# Side-chain changes in a minibinder against a DUF2007 protein

A mostly nonpolar protein surface poses a problem of fit: it offers few side chains for hydrogen bonding, and a partner must cover it without crowding it or burying unpaired charges. The site considered here, on a DUF2007 domain-containing protein from Alcaligenaceae, is largely helical, with aliphatic, proline and aromatic side chains alongside a few polar ones.

Target sequence, possibly one domain of the protein: MVPVYTPKSEPETAVIVALMEAYGIAYFMQGGAFGTMYPGPVSNSLNARTLMVEDDQAELARELLRPFL

Starting minibinder, 93 residues: SLRRIIQKLLYLLADIARAIEEGPSEATRRRIRRDVHRFRDDLHRVDSDFDDDMDDIVRQADEHPENLLRIHAKLTKALVRIPRKRRRLEAAQ

Structure prediction before any mutation:
């Protein structure tokens, strides 16, 4: 899996997840679950959620996410 | 086509998300309301199955234009349905 995009906000995250689900793209958000256990500015890099996409779907995912880039 | 509609929806959602993050001006809220109406019209011309969803979203934008988060949430739900229908139509060929 490769990193594709780090959403800037929760509204962006919601759209991106909905889009990956709708297109059947194999994905996960790296880092988000740890951040809910350790809220605050110290864990901002640990709270950052990066969209990770299956290697052969990464180009499609980046194309779909162009409006956010 | 539904492909073009999906692209328009994604640009609209990205713009609304940016407005929410930045604290939108009244002019920005009015532009987003107009863009929501235009998107409803564009989608209706392509596929009327989403008319009920879009009428609800347009009503939300008309009655509570200050609540961009709710407009964004409702549009995001439509994003799930449109690509799924496009894939179904392609598979049925």
């Amino acid at each position: 899996m490769v990193p594709v995009y780090t959403p800037k906000s929760e509204p962006e995250t919601a759209v991106i997840v909905a889009l990956m689900e709708a297109y059947g793209i194999a994905y996960f958000m790296q880092g988000g679950a740890f951040g809910t256990m350790y809220p605050g500015p110290v864990s901002n890099s640990l709270n950052a959620r990066t969209l990770m996409v299956e290697d052969d779907q990464a180009e499609l995912a980046r194309e779909l996410l162009r409006p956010f880039l | 086509s539904l492909r073009r509609i999906i692209q328009k929806l994604l640009y609209l959602l990205a713009d609304i998300a940016r407005a929410i993050e930045e604290g939108p001006s009244e002019a920005t809220r009015r532009r987003i309301r107009r863009d929501v109406h235009r998107f409803r019209d564009d989608l209706h011309r392509v596929d009327s199955d989403f008319d009920d969803d879009m009428d609800d979203i347009v009503r939300q934008a008309d009655e509570h234009p200050e609540n961009l988060l709710r407009i964004h949430a409702k549009l995001t739900k439509a994003l799930v349905r449109i690509p799924r229908k496009r894939r179904r139509l392609e598979a049925a060929q």

The binder meets the target with helices 1 and 4. Helix 1 touches target Ser9, Val15, Leu19, Pro67 and Phe68, while helix 4 runs from target Pro11 to Tyr23. All structures and changes in binding described here come from computation, not from experiment. Each step mutates the template, meaning the best design so far, and is judged against it.

## 1. Histidine 72 to isoleucine, proline 83 to tyrosine

On helix 4, binder His72 rests against target Pro11 and Val15, and binder Pro83 against target Ala22 and Tyr23. Mutating both leaves predicted binding about the same, and the template is retained.

Ile72 keeps only target Val15, while Tyr83 keeps both of the proline's partners. Binder Ala17 and Leu69 gain contacts with target Glu12 and Pro11, respectively. However, binder Leu10 leaves target Pro67, binder Leu79 leaves target Leu19, and binder Arg87 loses its hydrogen bond to the target backbone. The gains and losses may cancel.

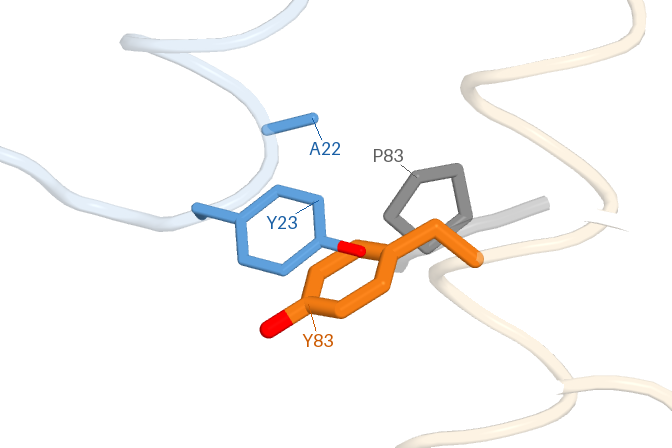
Proline 83 to tyrosine beside target Ala22 and Tyr23, with the old side chain gray, the new one orange and target residues blue. Here and below, any dashes link polar atoms that lie close in one sampled model; only those that persist from model to model count as bonds in the text.

## 2. Glutamate 21 to glutamine, leucine 79 to serine

Binder Glu21 lies against target Ser9, and binder Leu79 against target Leu19. The variant is predicted to bind more weakly and is discarded.

It cannot be placed reliably on the target, so its contacts are unknown. Serine is the more drastic change, plausibly removing nonpolar bulk and weakening helix 4.

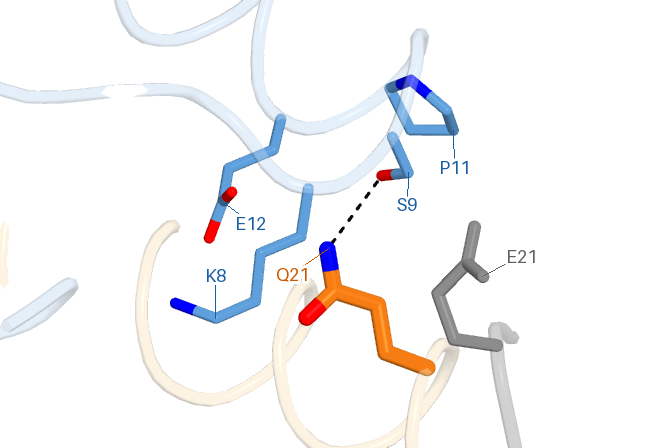
Glutamate 21 to glutamine, with target Lys8, Ser9, Pro11 and Glu12.

## 3. Leucine 13 to phenylalanine, leucine 79 to tryptophan

Aromatic rings replace two binder leucines, Leu13 touching target Val15 and Leu79 touching target Leu19. The change is computed to be unfavorable, so both leucines stay.

The modelled arrangement is uncertain. Large, rigid rings may fit poorly between these helices even though they preserve hydrophobicity.

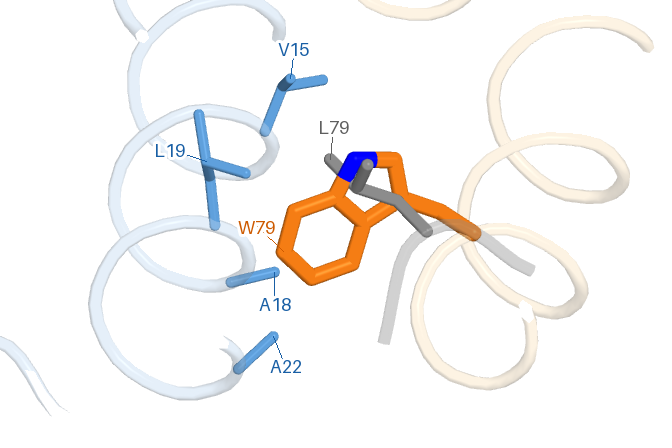
Leucine 79 to tryptophan, with target Val15, Ala18, Leu19 and Ala22.

## 4. Leucine 10 to isoleucine, alanine 14 to valine

In helix 1, binder Leu10 contacts target Leu19 and Pro67, and binder Ala14 contacts target Phe68. The mutations are computed to be roughly neutral and are not adopted.

Ile10 adds target Phe68 to its partners, and Val14 adds target Pro67. Meanwhile, binder Thr76 loses target Val15, and binder Arg18 approaches the likewise positive target Lys8, which may offset the extra packing.

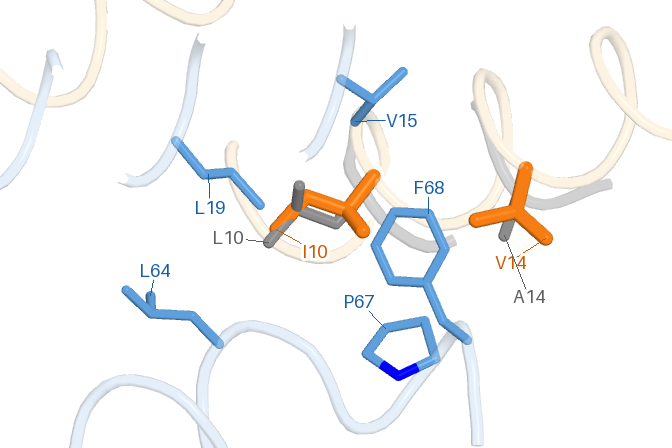
Leucine 10 to isoleucine and alanine 14 to valine, with target Val15, Leu19, Leu64, Pro67 and Phe68.

## 5. Alanine 14 to isoleucine, histidine 72 to tryptophan

Both binder side chains grow: Ala14, next to target Phe68, and His72, next to target Pro11 and Val15. The result is a poorer predicted binder, and the template stands.

No dependable complex emerges. Crowding at either position is a reasonable guess, but the two effects cannot be separated.

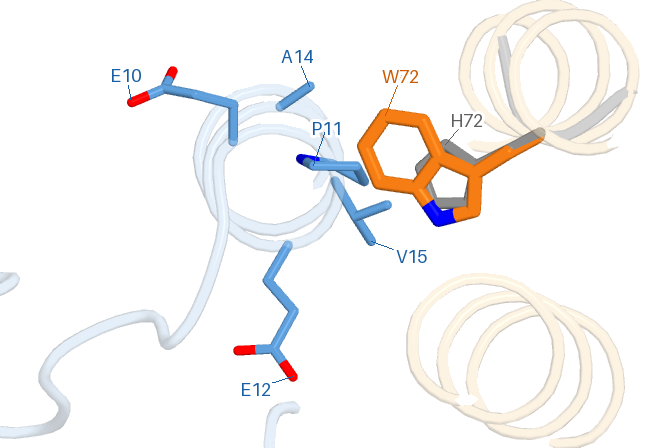
Histidine 72 to tryptophan, overlaid on the template's pose, with target Glu10, Pro11, Glu12, Ala14 and Val15.

## 6. Glutamate 21 to leucine, leucine 79 to methionine

Binder Glu21, beside target Ser9, loses its charge, while binder Leu79, beside target Leu19, loses its branch. Together the mutations are expected to hurt, and neither is kept.

The new contacts are unresolved. Flexible methionine may fill leucine's space less well, although a cost at position 21 cannot be excluded.

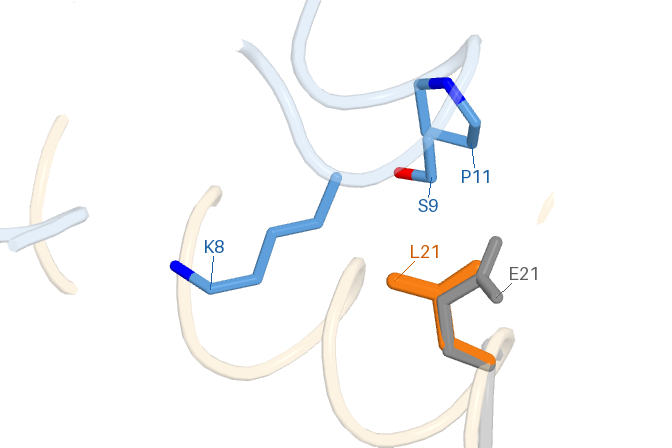
Glutamate 21 to leucine, overlaid on the template's pose, with target Lys8, Ser9 and Pro11.

## 7. Leucine 13 to asparagine, leucine 79 to phenylalanine

Binder Leu13 and Leu79 cover target Val15 and Leu19, respectively. Their replacement is predicted to diminish binding and is rejected.

The binder's placement is again in doubt. Asparagine may put an unsatisfied amide against nonpolar surface. Moreover, four different replacements of Leu79 have now accompanied weaker predictions, suggesting that leucine's shape matters, although none is tested alone.

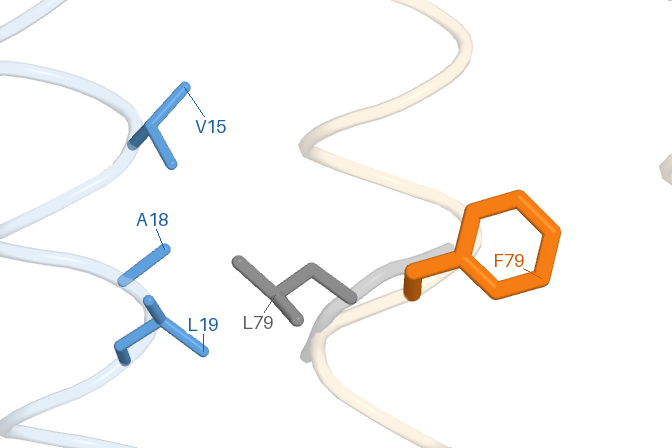
Leucine 79 to phenylalanine, with target Val15, Ala18 and Leu19.

## 8. Arginine 3 to histidine, alanine 17 to arginine

Binder Arg3 makes no persistent contact with the target, and binder Ala17 only grazes target Pro11 and Glu12. This variant is predicted to bind more weakly and is set aside.

It yields no trustworthy geometry. Arginine could in principle pair with target Glu12, but its bulky charged group may be hard to accommodate here. The mutation at position 3 could also contribute.

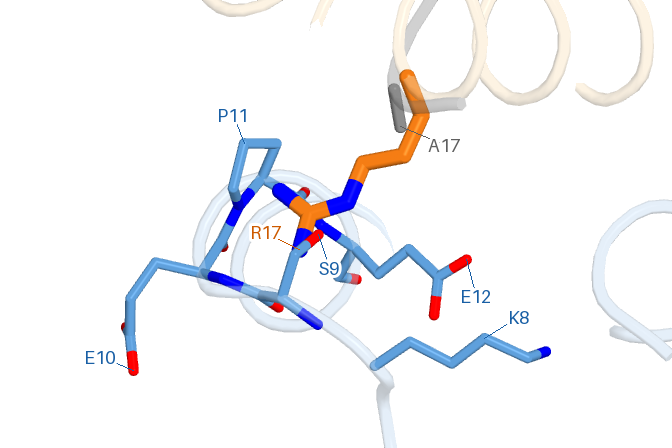
Alanine 17 to arginine, overlaid on the template's pose, with target Lys8 through Glu12.

## 9. Alanine 17 to threonine, alanine 73 to glutamate

Binder Ala17 sits just within reach of target Pro11 and Glu12, whereas binder Ala73 has no regular partner on the target. The pair is computed to be favorable, and both mutations enter the template.

Thr17 now lies against target Glu12, while Glu73 stays out of steady contact. Threonine may close a small gap with a side chain suited to polar surroundings, though an indirect benefit from Glu73 remains possible.

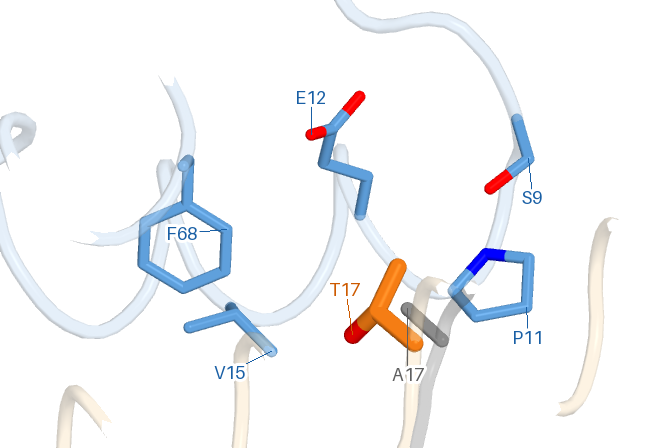
Alanine 17 to threonine, with target Ser9, Pro11, Glu12, Val15 and Phe68.

## 10. Leucine 10 to aspartate, leucine 79 to valine

Both binder leucines touch target Leu19, and Leu10 also reaches target Pro67. The variant is a far poorer predicted binder, and the template is unchanged.

With no reliable model of the complex, the reason must be inferred. Aspartate would bring a charge into a nonpolar patch, at a high cost in lost hydration, while valine is shorter than leucine and less suited to a helix.

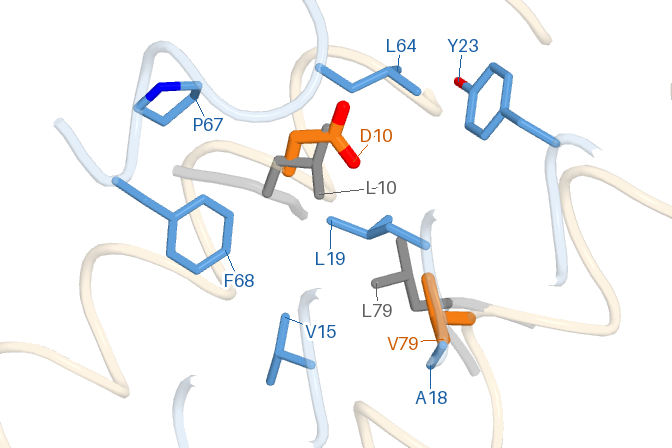
Leucine 10 to aspartate and leucine 79 to valine, with target Val15, Ala18, Leu19, Tyr23, Leu64, Pro67 and Phe68.

## 11. Isoleucine 20 to leucine, proline 83 to isoleucine

Binder Ile20 only brushes target Pro11, and binder Pro83 meets target Ala22 and Tyr23. The variant is predicted to bind much more tightly and becomes the template.

Leu20 settles onto target Pro11, and Ile83 retains the proline's partners. Binder Leu10 gains target Phe68, and binder Arg87 gains a hydrogen bond to the backbone of target Tyr23. Removing proline may regularize helix 4, yet tyrosine here brings no net gain in step 1, so isoleucine's shape or Leu20 may matter as well. Binder Leu79 loses target Leu19, suggesting that any importance it has extends beyond that contact.

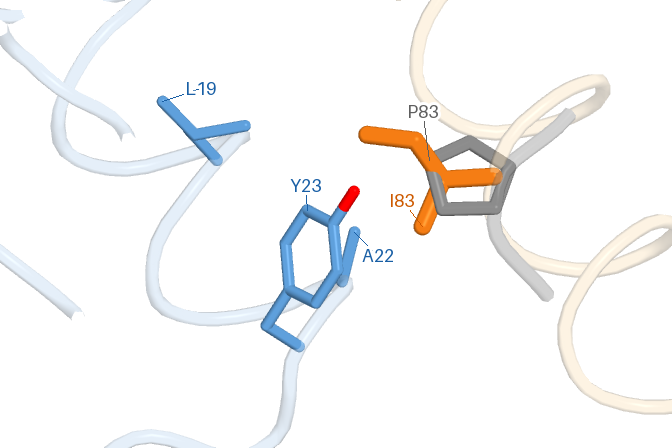
Proline 83 to isoleucine, with target Leu19, Ala22 and Tyr23.

## 12. Histidine 72 to isoleucine, arginine 86 to methionine

In this template, binder His72 contacts target Pro11 and Val15 and hydrogen-bonds to that proline's backbone. Binder Arg86 skims target Tyr23. The mutations are predicted to boost binding, and both are carried forward.

Met86 rests against target Tyr23, whereas Ile72 lacks the hydrogen bond and touches its neighbors only lightly. Binder Thr76 also loses target Val15. Methionine's polarizable side chain suits an aromatic ring and is the likelier source of the gain, but it is not tested separately.

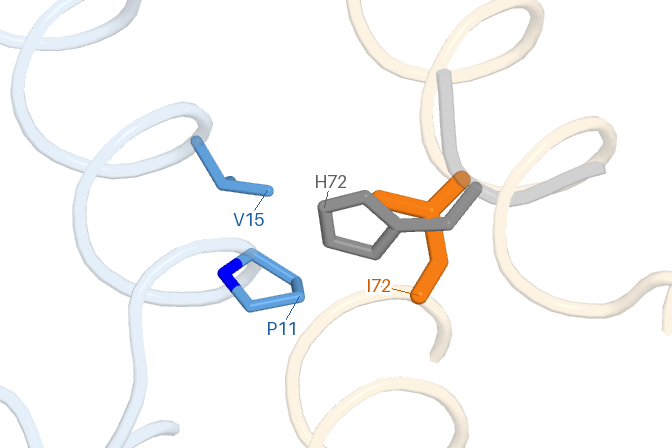
Histidine 72 to isoleucine, with target Pro11 and Val15.

## 13. Tyrosine 11 to valine, threonine 17 to methionine

Binder Tyr11 leans on target Pro67, and binder Thr17 on target Glu12. Replacing them is expected neither to help nor to hurt, so the template stays.

Val11 still contacts target Pro67, and Met17 spans target Pro11 and Glu12. Binder Leu10 trades target Pro67 and Phe68 for Leu64, and binder Leu13 loses target Val15. The packing seems to be redistributed without net benefit.

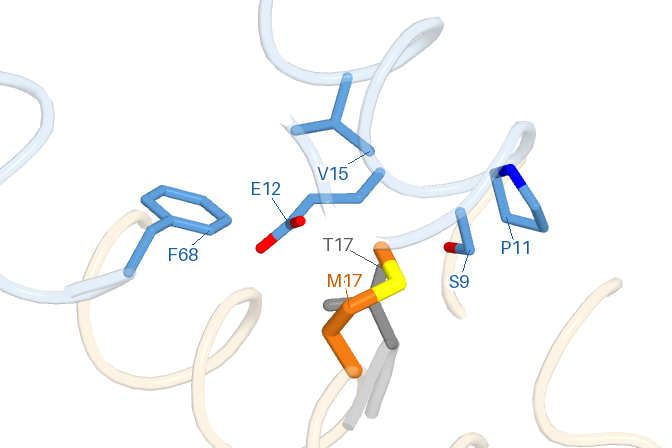
Threonine 17 to methionine, with target Ser9, Pro11, Glu12, Val15 and Phe68.

## 14. Leucine 69 to methionine, arginine 87 to lysine

Binder Leu69 touches target Pro11. Binder Arg87 lies along target Tyr23 and hydrogen-bonds to the target backbone at Ala22 and Tyr23. Predicted binding is essentially unchanged, and neither mutation is taken up.

Met69 keeps target Pro11, which binder Thr17 now also reaches. Lys87 retains only the hydrogen bond to target Tyr23. The added packing may compensate for the lysine's reduced contact.

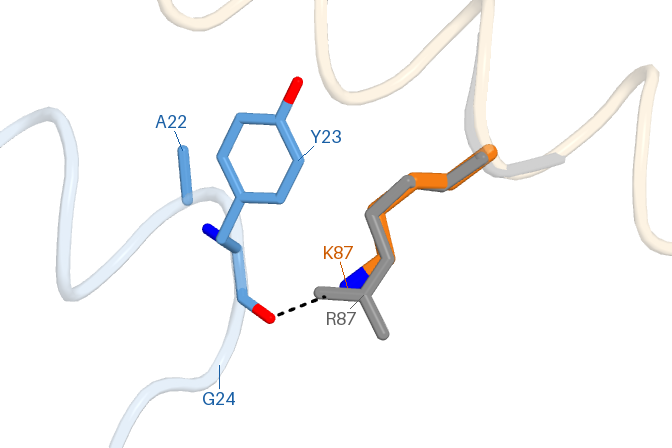
Arginine 87 to lysine, with target Ala22, Tyr23 and Gly24.

## 15. Leucine 13 to isoleucine, glutamate 21 to valine

Binder Leu13 covers target Val15. Binder Glu21 contacts target Lys8 and Ser9 and hydrogen-bonds to the serine, but sits near the negative charge of target Glu12. The variant is a comparable predicted binder and does not replace the template.

Ile13 preserves the contact with target Val15, while Val21 hardly reaches target Ser9. Relief of charge repulsion may balance the lost hydrogen bond.

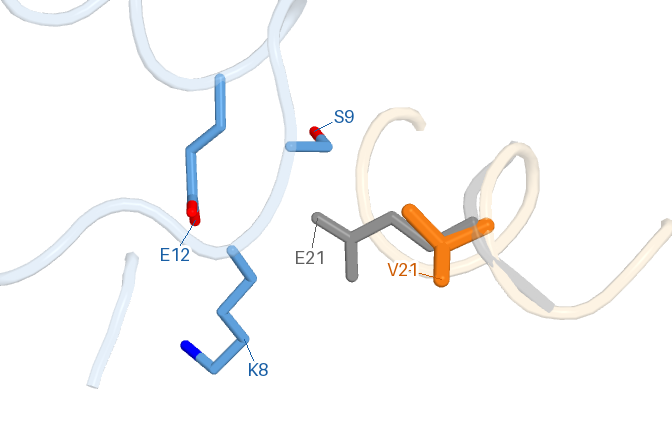
Glutamate 21 to valine, with target Lys8, Ser9 and Glu12.

## 16. Glutamate 21 to alanine, arginine 87 to glutamine

These charged binder residues form hydrogen bonds at opposite ends of the site, Glu21 to target Ser9 and Arg87 to the backbone of target Ala22 and Tyr23. The change is computed to be about neutral, leaving the template in place.

Ala21 makes only marginal contact with target Ser9, Gln87 keeps the bond to target Ala22, and binder Val80 loses contact with that alanine. Neither charge appears essential, which points toward Leu79 as the more sensitive binder position in steps 2 and 6.

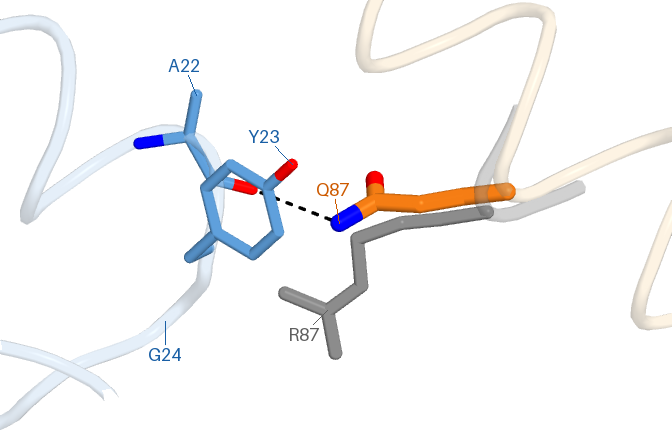
Arginine 87 to glutamine, with target Ala22, Tyr23 and Gly24.

## The resulting design

The best design is the template from step 12, a far better predicted binder than the start, with a confidently modelled interface. It carries Thr17 and Glu73 from step 9, Leu20 and Ile83 from step 11, and Ile72 and Met86 from step 12.

Final sequence: SLRRIIQKLLYLLADITRALEEGPSEATRRRIRRDVHRFRDDLHRVDSDFDDDMDDIVRQADEHPENLLRIIEKLTKALVRIIRKMRRLEAAQ

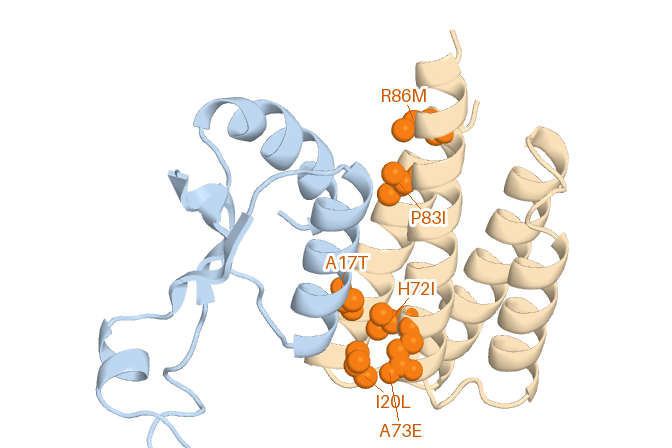
The final complex, with the target pale blue, the binder pale orange and side chains that differ from the start as orange spheres.

## What this target wants from a binder

The predictions favor medium-sized nonpolar side chains along both helices. On helix 1, binder Leu10, Tyr11, Leu13 and Ala14 cover target Val15, Leu19, Pro67 and Phe68, with isoleucine tolerated at binder positions 10 and 13 and valine at 11 and 14. At one end, binder Leu20 and Leu69 meet target Pro11, and binder Thr17 meets target Glu12. At the other, binder Val80, Ile83 and Met86 cover target Ala22 and Tyr23. Each predicted gain accompanies new packing at one of these ends, although paired mutations leave individual credit uncertain.

The polar positions appear more permissive. Arginine, lysine and glutamine at binder position 87 all donate a hydrogen bond to the target backbone, and Glu21 can give way to valine or alanine.

The predictions favor keeping binder Leu79, since every variant that replaces it fares worse. With the same caution about pairing, they argue against aspartate at binder position 10, asparagine or phenylalanine at 13, isoleucine at 14, arginine at 17 and tryptophan at 72. Overall, they favor extending close nonpolar contact toward the ends of the site while keeping new charges and bulky rings out of its middle.